The target was an XRE family transcriptional regulator from Eubacterium: MDKKFEIGNKIREIRIKKNISVFELAYRTKTSQSHIYQIEGGAQNMSIELLFKIADTLETDPNTILGVKNTVASVDEALNELPFEMKSKLSVLFGAMINQIKEQETTN

The starting design was an 88-residue helical minibinder: MTREELLEAYIEVFADAAQKASKIDPDDEEGLESARRQLEYMIEDLKTDFPKLNEEIIREMLQILANPELSREEKKEALRETLKELLN

Modelled complex:
Amino acid sequence: MDKKFEIGNKIREIRIKKNISVFELAYRTKTSQSHIYQIEGGAQNMSIELLFKIADTLETDPNTILGVKNTVASVDEALNELPFEMKSKLSVLFGAMINQIKEQETTN
Amino acid sequence: MTREELLEAYIEVFADAAQKASKIDPDDEEGLESARRQLEYMIEDLKTDFPKLNEEIIREMLQILANPELSREEKKEALRETLKELLN
């Protein structure tokens, strides 16, 4: 729920920091200005294809826009704590990663 | 893009936003919040591109956009009249 607003706000923050107008972003991603403002405001799910185009235009990583941290070391630690068959536990790993992201959002 | 063309692009975006906002279910709190954020961002960008934008002009814009008796095209024409002083 709040994730949708966070993604849109992140796109806007990066776009403004890089001095890219909504018009330029819309042009380069082949969508409308209205659509870009909707995405920044959190009103509409953007497609995965559009996400990659936005990230490419802004010269940033899609994971940065989505707010996903690279937690390779944390993934290794979670794997050590999980029952057997690490590959078969990918859904548990994703849950652990999400919980870790939530914990970081609650600290300074 | 000329300043006149840029202003017209904003007018189109504002008119489109008003038309879409009129269709939001009053109980759709997330949709209403998103529409509010969209409007705020459009105004912030307009002020950046046209620094003469002031609170009085913004109030007139919002009155035009909220007026249910104006068609999309009537809203665009009213916005052109209200915002033309930004081109000075």
């Amino acid at each position: 729920m709040d994730k949708k607003f966070e993604i849109g706000n992140k796109i806007r923050e990066i776009r403004i920091k890089k001095n890219i107008s909504v018009f330029e972003l819309a042009y380069r991603t082949k969508t409308s200005q209205s659509h870009i403002y909707q995405i920044e405001g959190g009103a509409q799910n953007m497609s995965i294809e559009l996400l990659f185009k936005i990230a490419d235009t802004l010269e940033t990583d899609p994971n940065t826009i989505l707010g996903v941290k690279n937690t390779v070391a944390s993934v290794d630690e979670a794997l050590n704590e999980l029952p057997f068959e690490m590959k078969s536990k990918l859904s548990v790993l994703f849950g652990a990663m999400i919980n870790q992201i939530k914990e970081q959002e609650t600290t300074n | 893009m000329t300043r006149e063309e840029l202003l017209e692009a904003y007018i189109e975006v504002f008119a489109d936003a008003a038309q879409k906002a009129s269709k939001i279910d009053p109980d759709d709190e997330e949709g209403l919040e998103s529409a509010r954020r969209q409007l705020e961002y459009m105004i912030e960008d307009l002020k950046t591109d046209f620094p003469k934008l002031n609170e009085e002009i913004i109030r007139e814009m919002l009155q035009i956009l909220a007026n249910p008796e104006l068609s999309r095209e009537e809203k665009k024409e009213a916005l052109r009249e209200t915002l033309k002083e930004l081109l000075n």

The site centered on target Y37, against which binder V13, Q38, Y41, M42 and D45 all rested. From the binder's first helix, L6, A9 and Y10 gathered around target F23, and D16 hydrogen-bonded to target S34. The second helix ran from target F5 and the G41 to A43 segment across to target R12 and R15, which formed salt bridges with its acidic residues. All structures and binding outcomes here were computed rather than measured.

Each trial made one mutation in the best design so far, called the parent.

## Trial 1: Y41F

When Y41F was made in the binder's second helix, predicted binding went up. Removing the hydroxyl cost a hydrogen bond to target N9, but the ring still lay against target R12, Y37, E40 and G41, and the backbone still bonded to R12. The pose shifted, with binder R37 now hydrogen-bonding to target N9 and the G41 backbone, and binder E30 reaching target K4. These additions probably outweighed the lost bond. Y41F was carried forward.

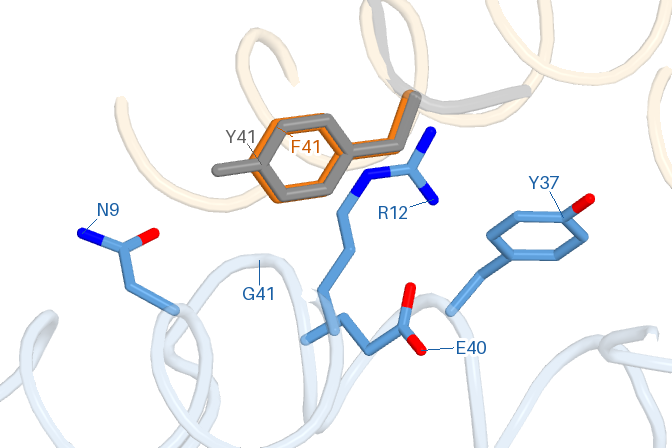
Y41F beside target N9, R12, Y37, E40 and G41, with the old side chain in gray, the new one in orange and target residues in blue. These views use one predicted model apiece and draw its polar contacts as dashes; some don't hold up in repeat predictions, and the text doesn't count them.

## Trial 2: I58V

Binding was examined for the I58V variant, and the prediction was rough parity with the parent. Neither residue at this third-helix position made lasting contact with the target, and the fold apparently tolerated the smaller side chain. The parent was kept.

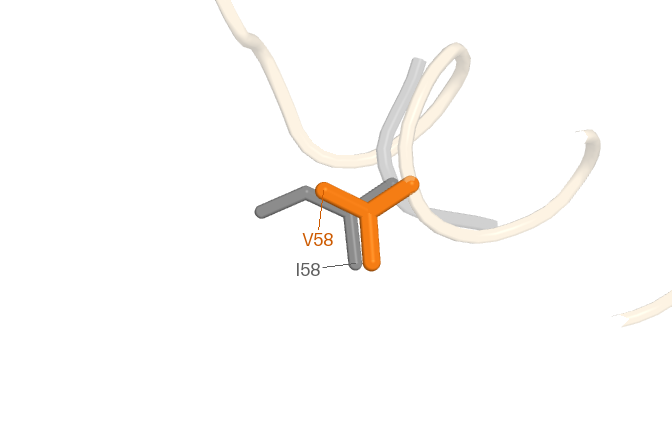
I58V, with no target residue near enough to be drawn.

## Trial 3: Y10L

The binder bearing Y10L was predicted to hold the target less well than the parent. Tyrosine had rested on target F23, whereas leucine only grazed target Q33 and Y37. Binder L6 and A9 also left F23, and binder M1 moved onto it. The aromatic ring probably helped seat the first helix in a way that hydrophobicity alone could not.

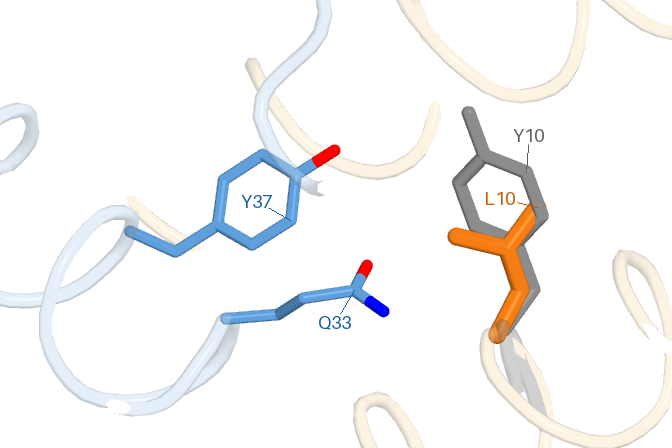
Y10L near target Q33 and Y37, with the old binder laid onto the new pose.

## Trial 4: Y10Q

For Y10Q, the computed verdict was an impaired binder. Glutamine found no stable partner on the target, and binder L6 and A9 again came away from target F23. A flexible, polar amide seemed no more able than leucine to replace the broad face of the ring.

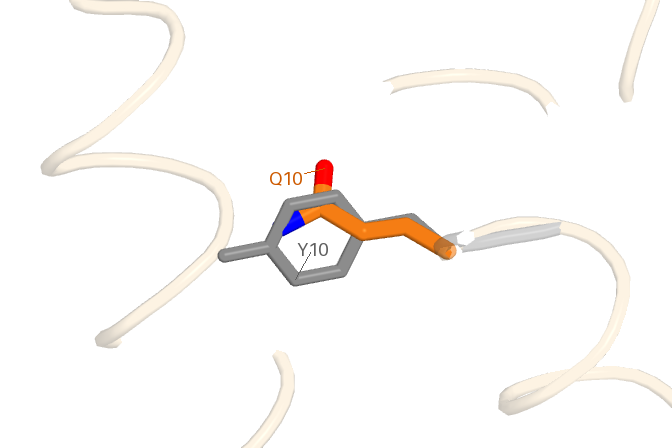
Y10Q, with the old binder laid onto the new pose and no target residue close enough to show.

## Trial 5: L6D

With L6D in the first helix, predicted binding stayed about where it was. Leucine had touched target F23, and aspartate made no lasting contact. That contact therefore looked dispensable, suggesting that its loss alone did not explain the Y10 results. The mutation was not adopted.

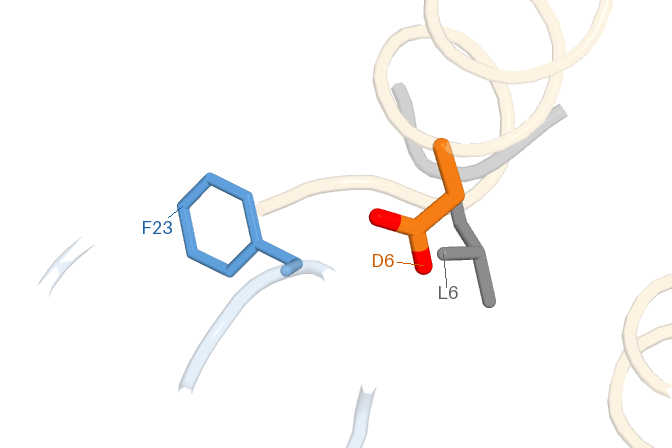
L6D shown with target F23.

## Trial 6: S34W

Modelled binding for the S34W variant showed a loss relative to the parent. This second-helix serine had hydrogen-bonded to the backbone of target G41 and A43. Tryptophan instead leaned on target F5, G42 and A43. The added bulk apparently did not repay the loss of a small hydroxyl fitted closely to the target's main chain.

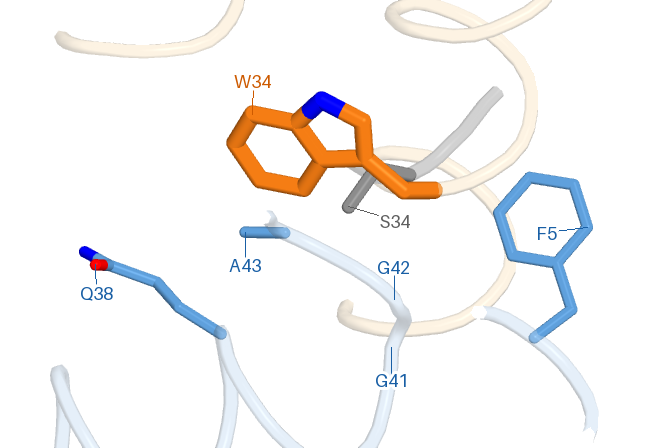
S34W among target F5, Q38, G41, G42 and A43.

## Trial 7: F41R

The binder carrying F41R was predicted to bind far worse than the parent. It could not be placed reliably on the target, so its contacts were uncertain. Phenylalanine had covered target R12, Y37, E40 and G41, and replacing that ring with a flexible positive side chain near R12 plausibly combined poorer packing with repulsion.

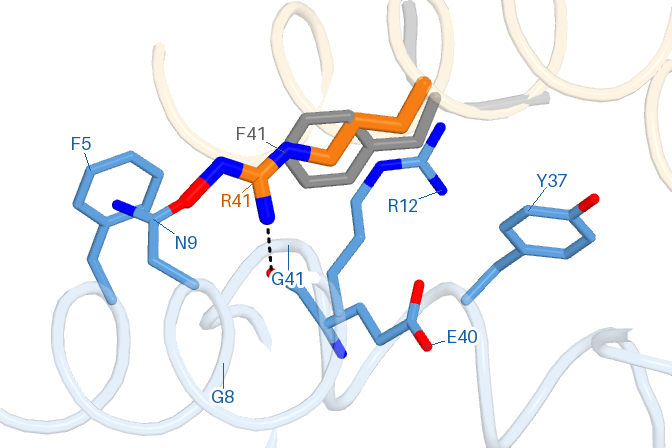
F41R with target residues including N9, R12, Y37, E40 and G41.

## Trial 8: S34H

The verdict on S34H was weaker predicted binding. Histidine exchanged serine's bonds to the target G41 and A43 backbone for hydrogen bonds to target D2 and the G42 backbone, while packing along the same loop. The pose shifted, bringing binder L39 onto target F94 and M97 and binder F41 onto target F5, but parting binder E30 from target K4 and binder E33 from target F5. As with tryptophan, a larger residue seemed a poor fit despite its new contacts.

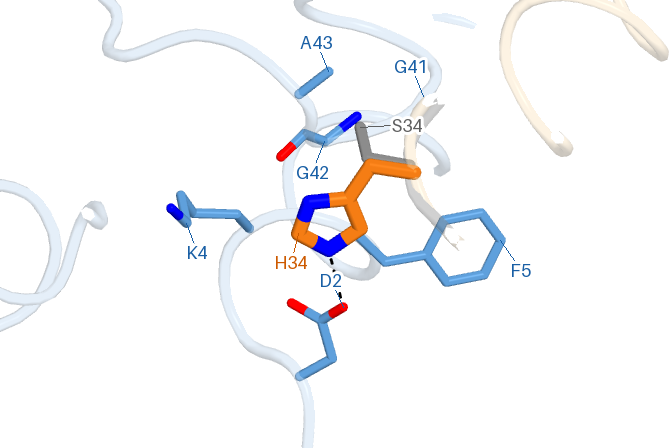
S34H near target D2, K4, F5 and G41 to A43, with the old binder laid onto the new pose.

## Trial 9: Y10K

When Y10K was introduced, predicted binding fell sharply. No dependable pose emerged to show what replaced tyrosine's contact with target F23. Like leucine and glutamine, lysine lacked the ring, and its charge may have been a further burden beside this nonpolar patch.

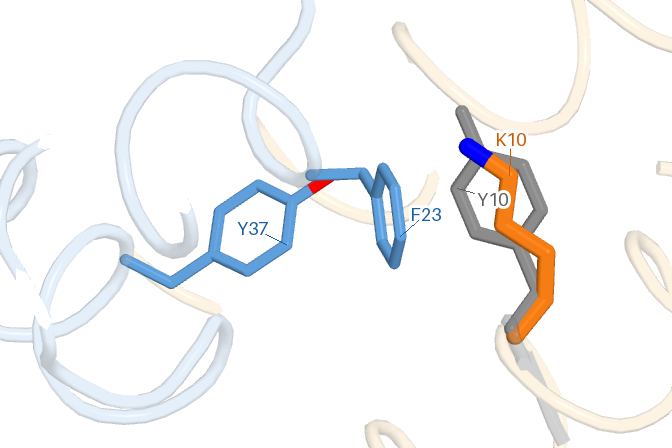
Y10K shown with target F23 and Y37.

## Trial 10: D45E

Binding was computed for the D45E variant, and the result was a large loss against the parent. From the second helix, aspartate had formed salt bridges with target R12 and R15 while touching and hydrogen-bonding to target Y37. The variant had no well-defined placement. Since glutamate kept the charge and added only a methylene, this network probably depended on the exact reach of the carboxylate.

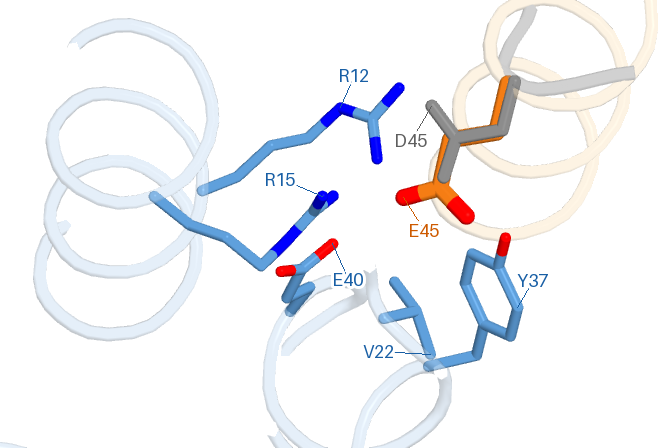
D45E laid onto the earlier design's pose, with target R12, R15, V22, Y37 and E40.

## Trial 11: V13F

The binder bearing V13F was expected to stick much less well than the parent. Valine, in the first helix, had nestled against target Q33, S34 and Y37. Phenylalanine kept Q33 and Y37, lost S34 and reached target F23, as did binder M1. The contacts alone did not explain so large a drop, though the ring may have been too bulky for the helices to sit closely.

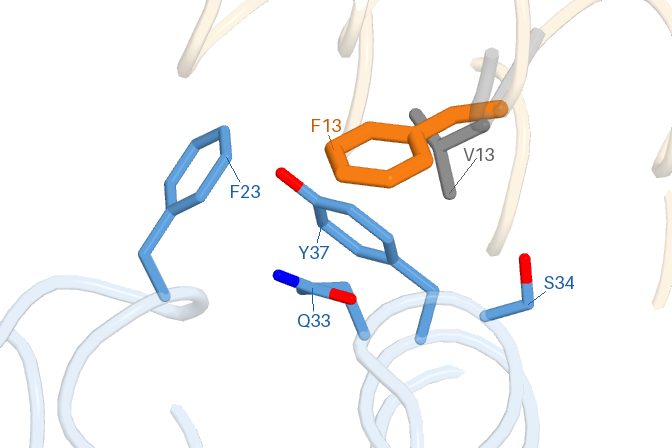
V13F beside target F23, Q33, S34 and Y37.

## Trial 12: F41M

For F41M, the modelled verdict was a weaker binder. Methionine touched the same target residues as phenylalanine and kept the backbone bond to target R12. However, binder R37 lost its hydrogen bonds to target N9 and the G41 backbone. Those bonds had also been absent with tyrosine, suggesting that a rigid ring without a hydroxyl best supported the nearby arginine.

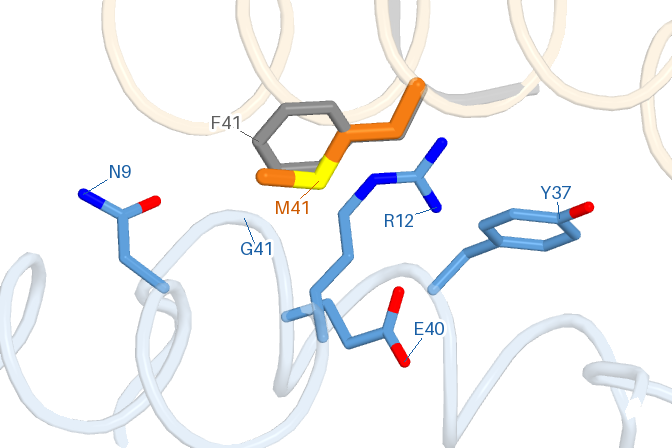
F41M beside target N9, R12, Y37, E40 and G41.

## Trial 13: Q38L

Making Q38L in the second helix lowered predicted binding. Glutamine had lain across target Y37 and Q38, while leucine reached only the latter. Binder S34 gained packing against target A43, but binder E30 lost target K4, salt bridge included, and binder E33 lost target F5. The branched, nonpolar side chain may have changed how the helix settled.

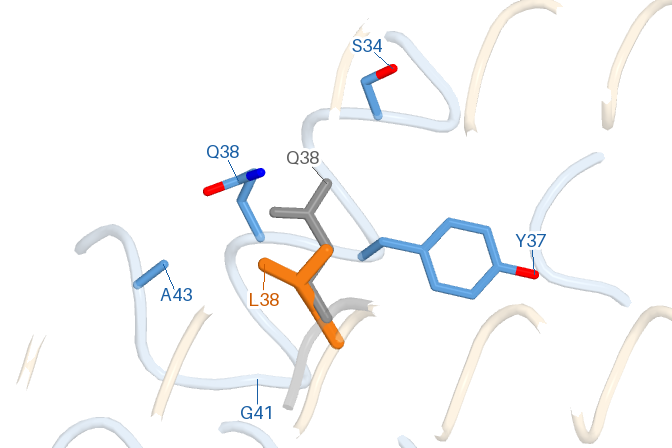
Binder Q38L with target S34, Y37, Q38, G41 and A43.

## Trial 14: M42E

The M42E variant was assessed, and predicted binding came out far below the parent's. This second-helix methionine had pressed against target Y37, and the variant yielded no trustworthy pose. A likely cause was the cost of burying a carboxylate against an aromatic ring, close to the binder's already acidic D45.

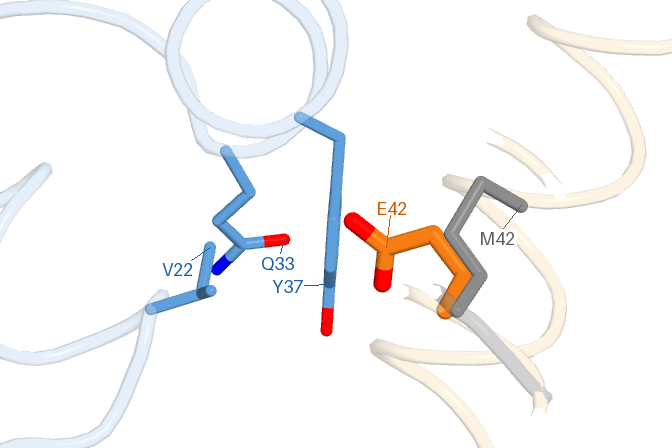
M42E laid onto the earlier design's pose, with target V22, Q33 and Y37.

## Trial 15: E30Y

The binder carrying E30Y was predicted to hold the target better than the parent. Glutamate, early in the second helix, had formed a salt bridge with target K4. Tyrosine gave that up but still packed against K4, added target F5 and hydrogen-bonded to the target G42 backbone. The pose shifted, and binder K20 met target Q38. A ring with a polar tip seemed to suit this mix of nonpolar surface and exposed backbone. E30Y joined Y41F in the parent.

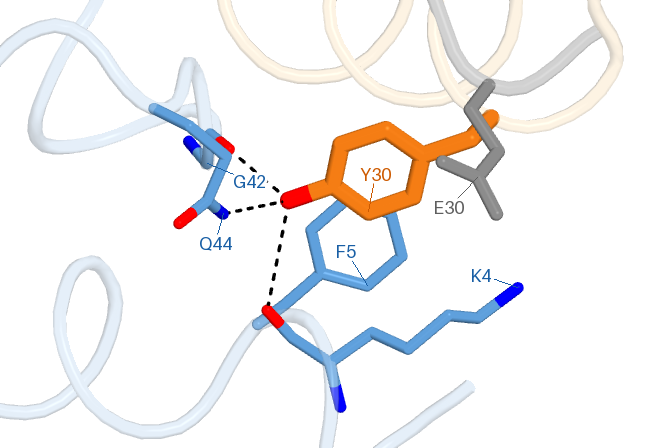
E30Y beside target K4, F5, G42 and Q44.

## Trial 16: A9G

For A9G, the computed verdict was a roughly equivalent binder. Alanine's contact with target F23 disappeared, and glycine merely brushed target Q33. Like L6, this first-helix residue appeared to contribute little on its own. The parent stayed unchanged.

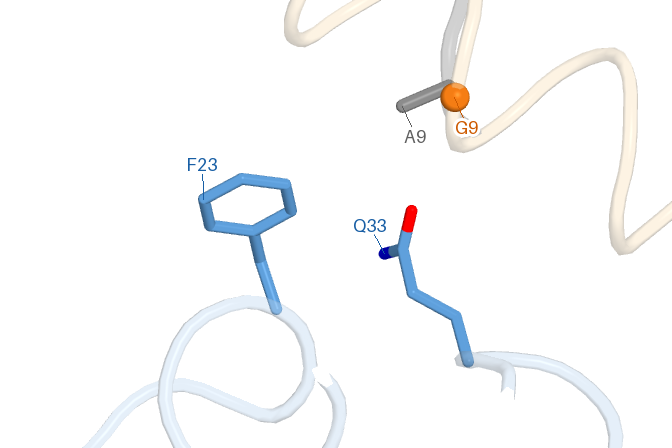
A9G shown with target F23 and Q33.

## Trial 17: F14L

When F14L was made in the first helix, predicted binding rose. Neither side chain consistently touched the target. Elsewhere, binder Y30 gained packing against target G42, and binder K20 left target Q38. Direct contacts did not explain the gain, which may have come from adjusted packing within the binder. F14L was carried forward.

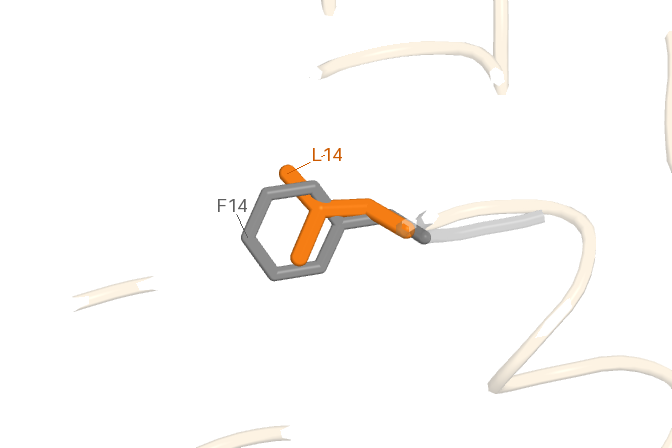
F14L, with no target residue near enough to be drawn.

## Trial 18: Q38F

Binding was examined for the Q38F variant, and the prediction was a steep loss relative to the parent. Phenylalanine kept glutamine's contacts with target Y37 and Q38 and added target S34. Binder K20 regained target Q38, while binder Y30 lost its packing against target G42. These changes did not readily account for the size of the loss. Together with Q38L, the result suggested a preference for a slender, polar side chain.

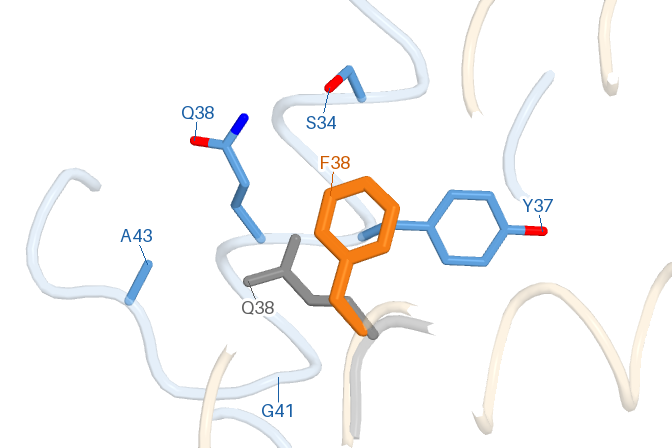
Binder Q38F with target S34, Y37, Q38, G41 and A43.

## What the predictions favored

The best design combined F14L+E30Y+Y41F. It had a confidently modelled interface and was predicted to bind far better than the start.

Its sequence was: MTREELLEAYIEVLADAAQKASKIDPDDEYGLESARRQLEFMIEDLKTDFPKLNEEIIREMLQILANPELSREEKKEALRETLKELLN

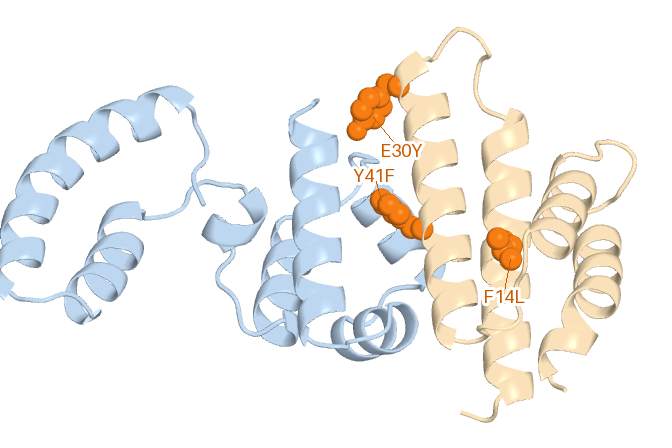
The whole final complex, with the target in pale blue, the binder in pale orange and side chains that differ from the start as orange spheres.

The predictions favored a second helix fitted closely around target Y37 and R12. At binder position 41, phenylalanine outperformed tyrosine, methionine and especially arginine, perhaps partly by letting binder R37 bond to target N9 and the G41 backbone. Next to it, the preferred residues were nonpolar M42 against target Y37, polar Q38 across target Y37 and Q38, and short, acidic D45 facing target R12 and R15. Binder E44 also paired with target R12, although neither it nor binder R37 was varied.

Near target F5 and the G42 loop, the favored binder residues were tyrosine at 30 and a small serine at 34, both bonding to the target's backbone. On the first helix, they were aromatic Y10 against target F23 and compact V13 against target Q33 and Y37, with leucine at 14 apparently helping indirectly. Binder positions 6, 9 and 58 each tolerated the one substitution tried.

The changes to avoid, by these predictions, were extra bulk at binder positions 13 and 34, hydrophobic replacements at 38, loss of the ring at 10 or 41, and a longer acid at 45. The charged residues tried at packing positions 10, 41 and 42 were all strongly disfavored.